Substitutions in a minibinder against a Geomicrobium DinB-like protein

The target was a DinB-like domain-containing protein from an unclassified Geomicrobium.

Target sequence: MQHDAFINDEVTQLCRLNDTTLTAPIAPEKWSIKEIIGHMYYWDGYLCEHVLPYIEESVSLPEFPSHDEFNQKAMEKIQRRSPKEVLQQFLRQRRKLITAFSKHPDSLVFTIREGLEDVPYTIQQLRHDFLEHDEHHLLQIRQFLSDRSVDSPNS

Starting minibinder sequence: MTREEFLRAIERMRFRLAFSGDPSDSRESRRALRAEAKRLFEKLRASDLSEDERERLVAFIESVFRD

Predicted starting complex, target first:
Amino acid sequence: MQHDAFINDEVTQLCRLNDTTLTAPIAPEKWSIKEIIGHMYYWDGYLCEHVLPYIEESVSLPEFPSHDEFNQKAMEKIQRRSPKEVLQQFLRQRRKLITAFSKHPDSLVFTIREGLEDVPYTIQQLRHDFLEHDEHHLLQIRQFLSDRSVDSPNS
Amino acid sequence: MTREEFLRAIERMRFRLAFSGDPSDSRESRRALRAEAKRLFEKLRASDLSEDERERLVAFIESVFRD
């Protein structure tokens, strides 16, 4: 709950950055802030459209899509969008995701198919797994912005 | 560890790989996760799960790294 609000606050601050900063790769061969946030936007959309509406007690859900294909399609879809449009789309989608999670008790048990196994989840565990993913990406963004600030003003 | 705890630990590894960002980030994640897989194999060997359950979970760990 509180962590989700912190993520939206951080992305709101990213909207203040200029387009050049938002589209620069964070390191050679890595995504830019626009691409990272767009990637998160499309996975939030997947949860909202294909997972959370179908969760019932003891229901087994189909496995997540191939991440390479999903991510490649996401990059193609955002290619012509401005970075600020992508960030604003993420903010709206994340608010929908938070509402979608709140419709279920944290202790609700379900399964997701992964290969030959049905992996048990609670709502709380699913939220936590995606939160770790968000934190991974936000740490990369923070490091990139910190490096640009330190290299510029003190040299 | 119980069978369910193994399933969740393996799924969390899959999450970290599946939701890695660009290809460079995916390669780094694969490298780190192989060390974690080795630790899980050791825990499986020490577990009180049946031989059939251990074999299934070994296959599940290995499946994280396919594709």
């Amino acid at each position: 709950m509180q962590h989700d609000a912190f993520i939206n606050d951080e992305v709101t601050q990213l909207c203040r950055l200029n387009d050049t900063t938002l589209t620069a790769p964070i390191a050679p061969e890595k995504w830019s802030i626009k691409e990272i946030i767009g990637h998160m936007y499309y996975w939030d959309g997947y949860l909202c459209e294909h997972v959370l509406p179908y969760i019932e007690e003891s229901v087994s859900l189909p496995e997540f899509p191939s991440h390479d294909e999903f991510n490649q399609k996401a990059m193609e879809k955002i290619q012509r969008r401005s970075p600020k449009e992508v960030l604003q789309q993420f903010l709206r989608q994340r608010r929908k995701l938070i509402t979608a999670f709140s419709k279920h008790p944290d202790s609700l048990v379900f399964t997701i198919r992964e290969g030959l196994e049905d992996v048990p989840y609670t709502i709380q565990q699913l939220r936590h797994d995606f939160l770790e993913h968000d934190e991974h990406h936000l740490l990369q963004i923070r490091q990139f912005l910190s490096d640009r600030s330190v290299d510029s003003p003190n040299s | 560890m119980t069978r369910e705890e193994f399933l969740r630990a393996i799924e969390r590894m899959r999450f970290r790989l599946a939701f890695s960002g660009d290809p460079s980030d995916s390669r780094e994640s694969r490298r780190a996760l192989r060390a974690e897989a080795k630790r899980l194999f050791e825990k499986l060997r020490a577990s009180d799960l049946s031989e059939d359950e251990r074999e299934r979970l070994v296959a599940f760990i290995e499946s994280v790294f396919r594709d």

All structures here were predicted, and every statement about binding was inferred from them rather than measured.

The first mutant, F19L/E28D, scored about level with the starting design, which remained the parent sequence. Like Phe19 before it, Leu19 in binder helix 1 lay against target Trp43, Phe130 and His133, although its backbone hydrogen bond to His133 was gone. In helix 2, Asp28 preserved the salt bridge from Glu28 to target Lys30. Each replacement kept the hydrophobic or acidic character of the original, which probably explained the tolerance.

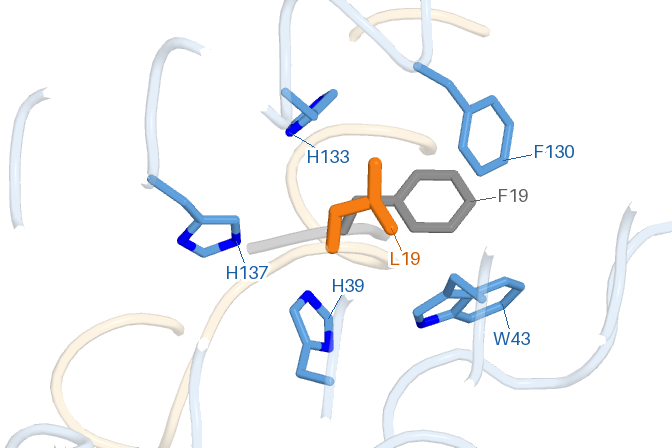
F19L beside target Trp43, Phe130 and His133, with the old side chain in gray, the new one in orange and target residues in blue. Dashes in these pictures mark polar contacts in a single prediction; some don't hold up in repeat predictions, and the text doesn't count them.

R3F/S26I was superior by the score and became the parent sequence. In helix 1, Phe3 gave up the salt bridge from Arg3 to target Glu117 and only grazed that residue. In helix 2, Ile26 brushed target His67 and Asp68, where Ser26 had lacked a stable partner. Other interactions disappeared, including that of binder Phe15 with target Phe64, so the contacts did not explain the gain.

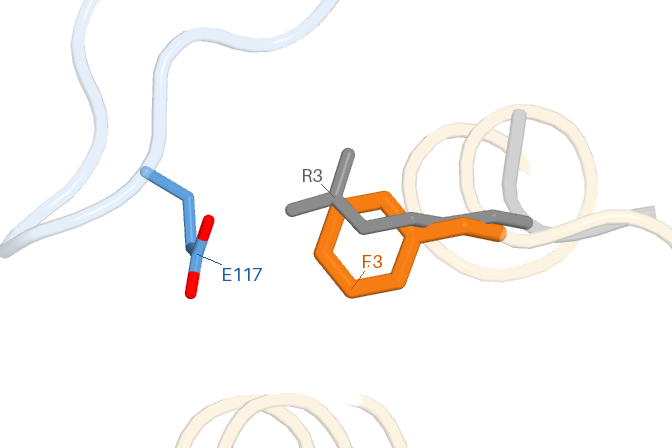
R3F shown with target Glu117.

Predicted affinity was higher with E11L/A18L, and both helix 1 substitutions were carried forward. Glu11 had hydrogen-bonded to target Tyr121, but it also held a negative charge close to target Glu114. Leu11 shed both the bond and the charge, stayed against target Glu114, Val119 and Tyr121, and reached Ile112 too. Ala18 had met only target His67, whereas Leu18 added Trp43, Phe64 and Ser66. Binder Arg14 gained a salt bridge to target Glu63, while binder Arg8 lost one to target Asp129. Less repulsion and fuller hydrophobic packing were both plausible causes, but their shares could not be separated.

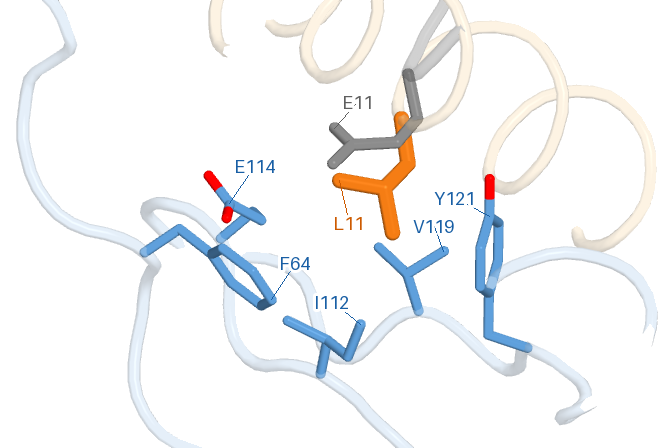
E11L among target Ile112, Glu114, Val119 and Tyr121.

I61L/D67Q left predicted affinity essentially unchanged and was not adopted. Position 61 in helix 3 had no lasting contact with the target as either isoleucine or leucine. At the binder's C-terminus, Asp67 had skimmed target His67 and Asp68, and Gln67 met target Ser66 and His67 just as lightly, so little seemed to be at stake.

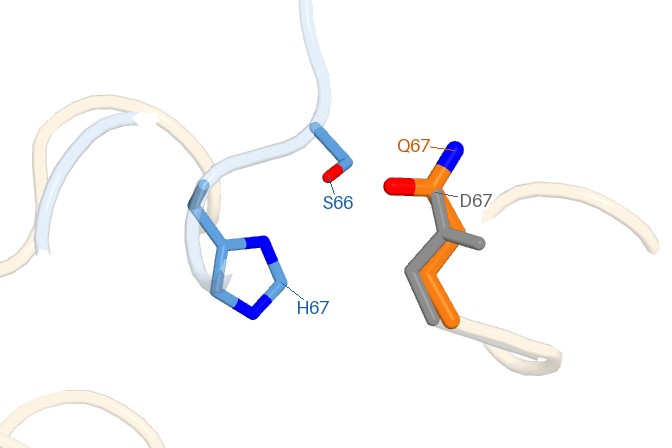
D67Q near target Ser66 and His67.

The mutant R12E/G21P scored far below the parent sequence. It could not be placed reliably on the target, leaving only the old contacts to interpret. Arg12 in helix 1 had formed salt bridges with target Asp129 and Glu132, which would be expected to repel a glutamate. Gly21, in the following loop, had lightly touched target Trp31, His39, Asn71 and His137, and proline would add bulk there while restricting the backbone. Either substitution could have been responsible.

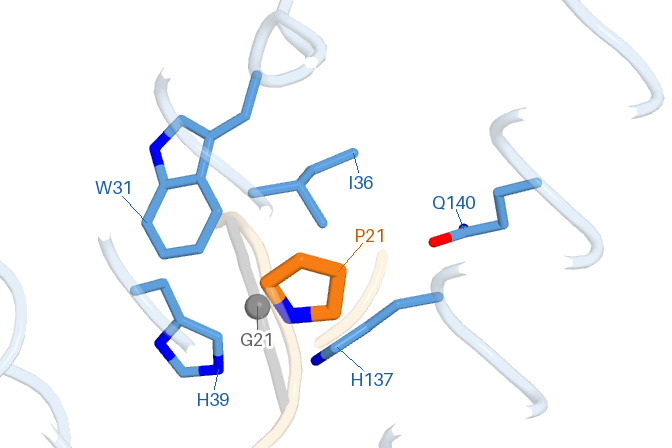
G21P shown with target Trp31, His39 and His137.

F19G/D25E was predicted to be damaging. Gly19 still made backbone hydrogen bonds, now to target His133 and His137, but nothing replaced the ring that had rested on target Trp43, Phe64, Phe130 and His133. In helix 2, Glu25 kept the hydrogen bonds of Asp25 to target His136 and Gln140 but lost its salt bridge to Lys30. Since leucine had been tolerated at position 19, emptying this aromatic patch was a likely cost, though the longer acid may have contributed.

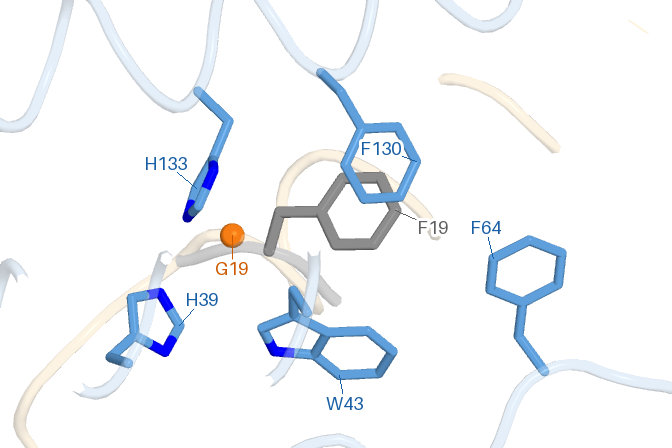
F19G among target Trp43, Phe64, Phe130 and His133.

With E4Q/R12F, predicted affinity was much lower. Near the start of helix 1, Gln4 leaned on target Pro120 just as Glu4 had. Phe12 lay against target Asp129, but an uncharged ring could not reproduce the arginine's salt bridges to Asp129 and Glu132. Binder Leu11 also lost touch with target Ile112. The contacts pointed toward position 12, although it was not changed alone.

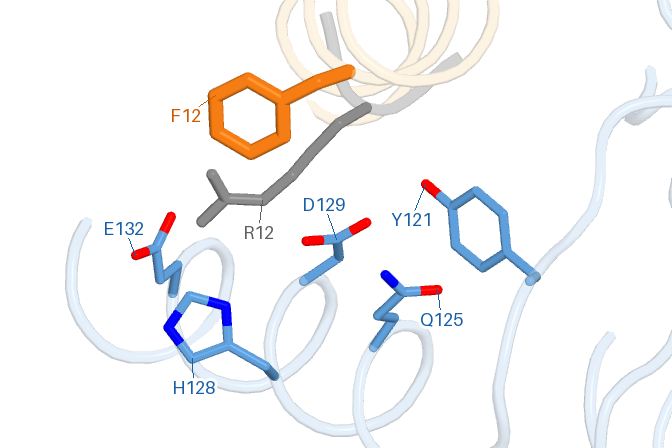
R12F near target Gln125, His128, Asp129 and Glu132.

G21A/F60L was inferior by the score. Ala21 pressed against target Trp31, and nearby binder Asp25 lost its salt bridge to target Lys30, suggesting that even a methyl group could disturb the loop. In helix 3, Phe60 had covered target Glu114, Glu117 and Val119, while the smaller Leu60 reached only Glu114. That reduced coverage offered an equally reasonable explanation.

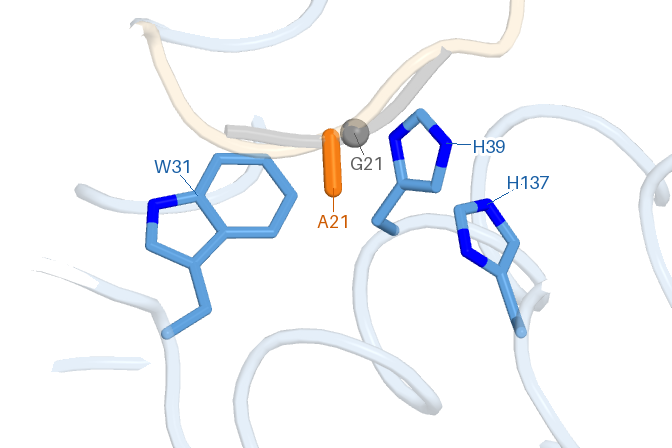
G21A beside target Trp31, His39 and His137.

The mutant E4D/R8Q scored above the parent sequence and replaced it. Asp4 maintained the contact of Glu4 with target Pro120. One turn along helix 1, Arg8 had rested on target Pro120 and Tyr121, whereas Gln8 stayed against Tyr121 and hydrogen-bonded to the backbone of Pro120. A glutamine amide can donate to an exposed backbone carbonyl, and this bond may have supplied the gain, though a contribution from Asp4 could not be excluded.

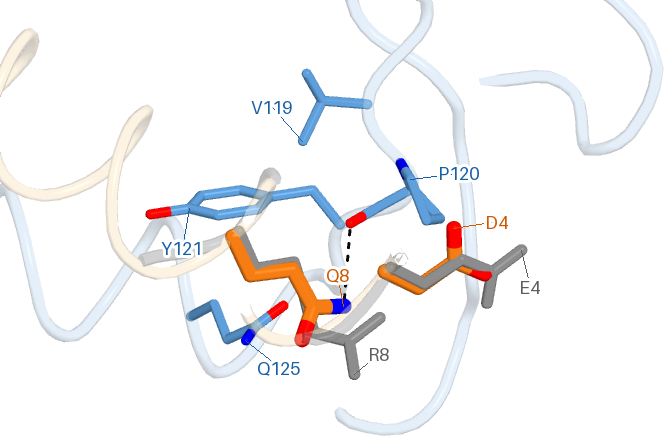
R8Q and E4D alongside target Val119, Pro120, Tyr121 and Gln125.

L17V/A59V was predicted to be tolerated, with no advantage, so the parent sequence stood. Leu17 in helix 1 had sat against target His67, which the shorter valine scarcely reached. Position 59 in helix 3 had no consistent target partner before or after. Some polar interactions dropped out, including the salt bridge from binder Arg12 to target Asp129, showing that a contact could vanish from a model without an evident penalty.

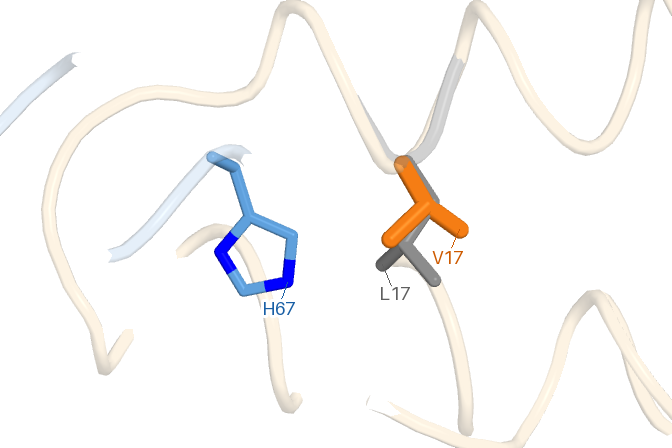
L17V next to target His67.

L17V/L18K was predicted to be severely damaging. Val17 made no stable contact, and Lys18 retained only target His67, abandoning the leucine's packing with Trp43, Phe64 and Ser66. Further back along helix 1, Asp4, Gln8 and Leu11 also lost contacts. Because L17V had been tolerated in the same parent sequence, L18K was the probable cause. A charged amine is costly to bury and presumably suited this largely aromatic surface poorly.

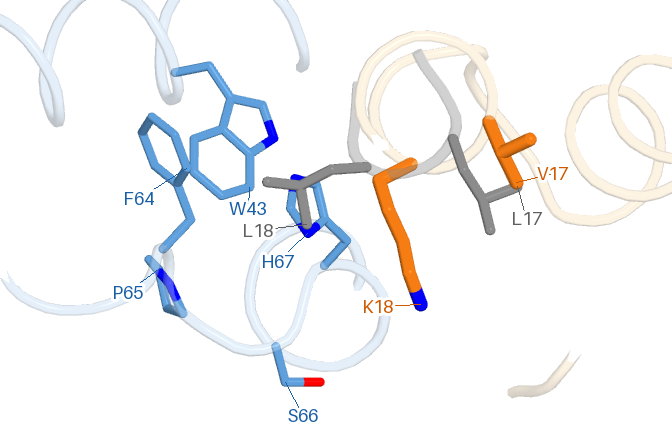
L18K and L17V with target Trp43, Phe64, Ser66 and His67.

R16K/I26V scored on a par with the parent sequence and was not retained. In helix 1, Lys16 made the same glancing approach to target Glu132 as Arg16. In helix 2, Val26 lay against target His67, as Ile26 did in the current parent sequence. Both substitutions conserved their side-chain chemistry and their partners, consistent with the neutral result.

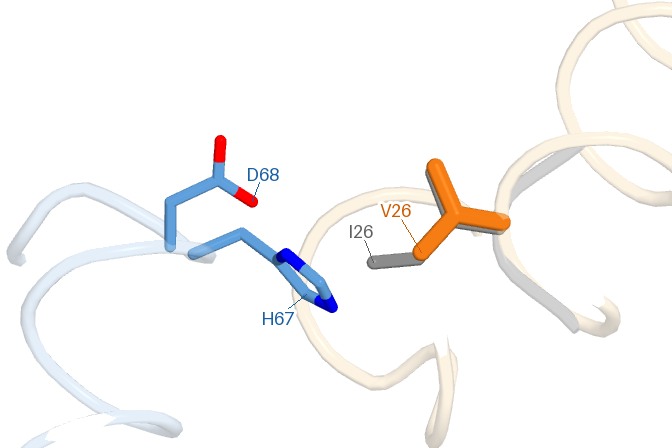
I26V near target His67 and Asp68.

Predicted affinity was lower for F15M/D25A. The ring of Phe15 in helix 1 had spanned target Phe64, Ile112 and Tyr121, but the flexible methionine met only Phe64. Ala25 had no carboxylate with which to keep the salt bridge to target Lys30 or the hydrogen bonds to His136 and Gln140. Hydrophobic packing and a polar network were thus reduced together, and either loss could have mattered.

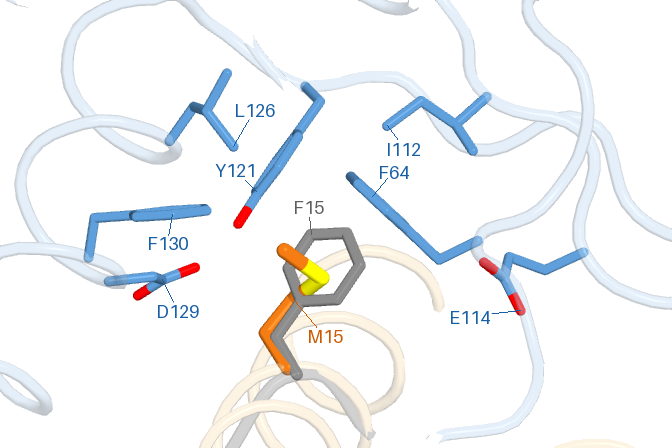
F15M among target Phe64, Ile112, Tyr121 and Phe130.

The mutant G21W/S24W was greatly inferior by the score. Trp21 lay against target Trp31 and Asn71 but lacked the glycine's backbone hydrogen bond to Asn71. In helix 2, Trp24 rested on target Lys30, which Ser24 had only brushed. Meanwhile, binder Phe15, Leu18 and Phe19 lost contact with target Ile112, Ser66 and Phe64, respectively. The bulky rings may have made their local contacts at the expense of the seating of helix 1.

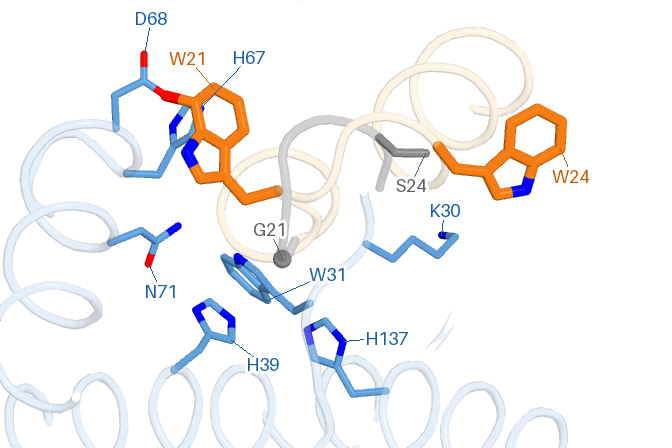
G21W and S24W with target Lys30, Trp31 and Asn71.

D22T/R27M scored below the parent sequence. Asp22 in the binder loop had formed a salt bridge with target Lys30 and a hydrogen bond to the backbone of Trp31. Thr22 still touched both residues, but it lost the charge pairing and bonded to the backbone of target Glu29 instead. In helix 2, Met27 gave up the faint contact of Arg27 with Glu29. Binder Glu28 picked up a salt bridge to target Lys30, but binder Arg12 lost its own to target Asp129 and Glu132, so the harm may have extended beyond the loop.

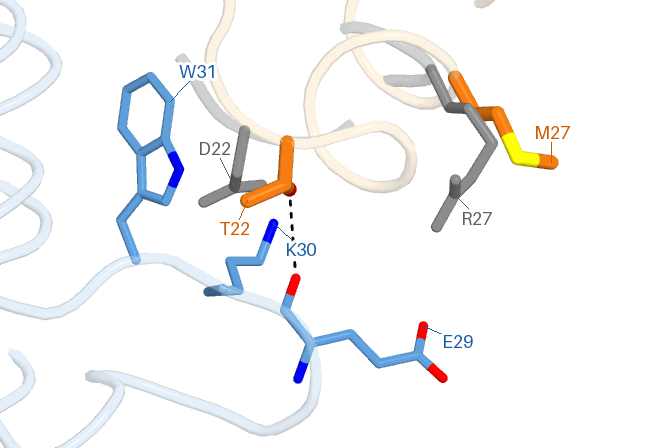
D22T and R27M beside target Glu29, Lys30 and Trp31.

For R14K/S20A, predicted affinity was about the same, and the parent sequence was kept. Lys14 in helix 1 reproduced the arginine's salt bridges to target Glu63 and Glu114, suggesting that either positive side chain would serve. In the loop, Ala20 lost the backbone hydrogen bond from Ser20 to target Asn71 and grazed target His136 and His137, at no apparent cost.

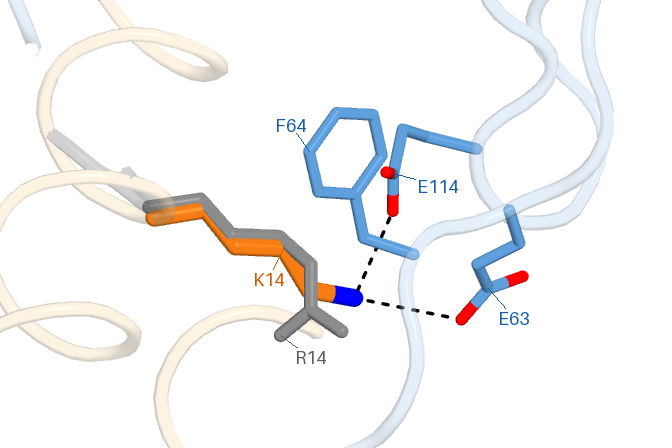
R14K with target Glu63, Phe64 and Glu114.

R12S/D22H scored far below the parent sequence. Ser12 hydrogen-bonded to target Asp129 but could not replace the arginine's salt bridges to Asp129 and Glu132. His22 behaved much like the earlier threonine, staying against target Lys30 and Trp31, losing the salt bridge and moving its hydrogen bond to the backbone of Glu29. Losing charge pairing at separate sites plausibly accounted for the large drop.

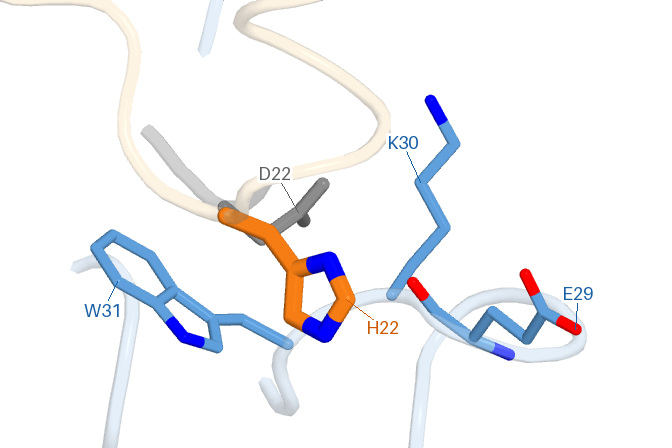
D22H beside target Glu29, Lys30 and Trp31.

The best design overall carried R3F/E4D/R8Q/E11L/A18L/S26I. It scored far above the starting design, and its interface was modelled with confidence.

Final sequence: MTFDEFLQAILRMRFRLLFSGDPSDIRESRRALRAEAKRLFEKLRASDLSEDERERLVAFIESVFRD

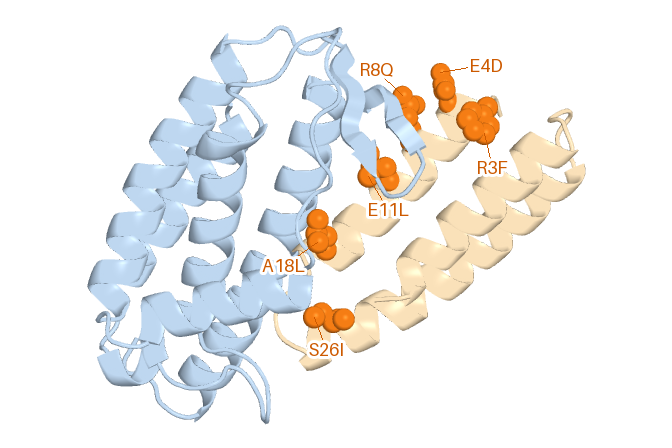
The final complex, with the target in pale blue, the binder in pale orange and side chains that differ from the start as orange spheres.

The predictions favored a binder whose helix 1 presented a hydrophobic face to the target. Leu11 and Phe15 covered the region around target Ile112 and Tyr121, while Leu18 and Phe19 covered target Trp43 and Phe64, with leucine also tolerated at position 19. Phe60 from helix 3 extended the packing over target Glu114, Glu117 and Val119.

Around that face, the predictions favored matched polar groups: Arg12 for target Asp129 and Glu132, arginine or lysine at position 14 for target Glu63 and Glu114, and Gln8 for the backbone of target Pro120. Beyond helix 1, they favored keeping Gly21, with Asp22 and Asp25 pairing with target Lys30 and Asp25 also reaching target His136 and Gln140. Conservative changes at binder positions 16, 17, 20, 26, 28, 59 and 61 made little difference.

Since substitutions came in pairs, the preferences at individual positions remained inferences. With that caution, the predictions argued against an acid at binder position 11, a lysine at 18, reduced packing at 15, 19 or 60, anything larger than glycine at 21, and replacing the aspartates at 22 and 25. The strongest recurring warning concerned Arg12, as every mutant that lacked it had much lower predicted affinity.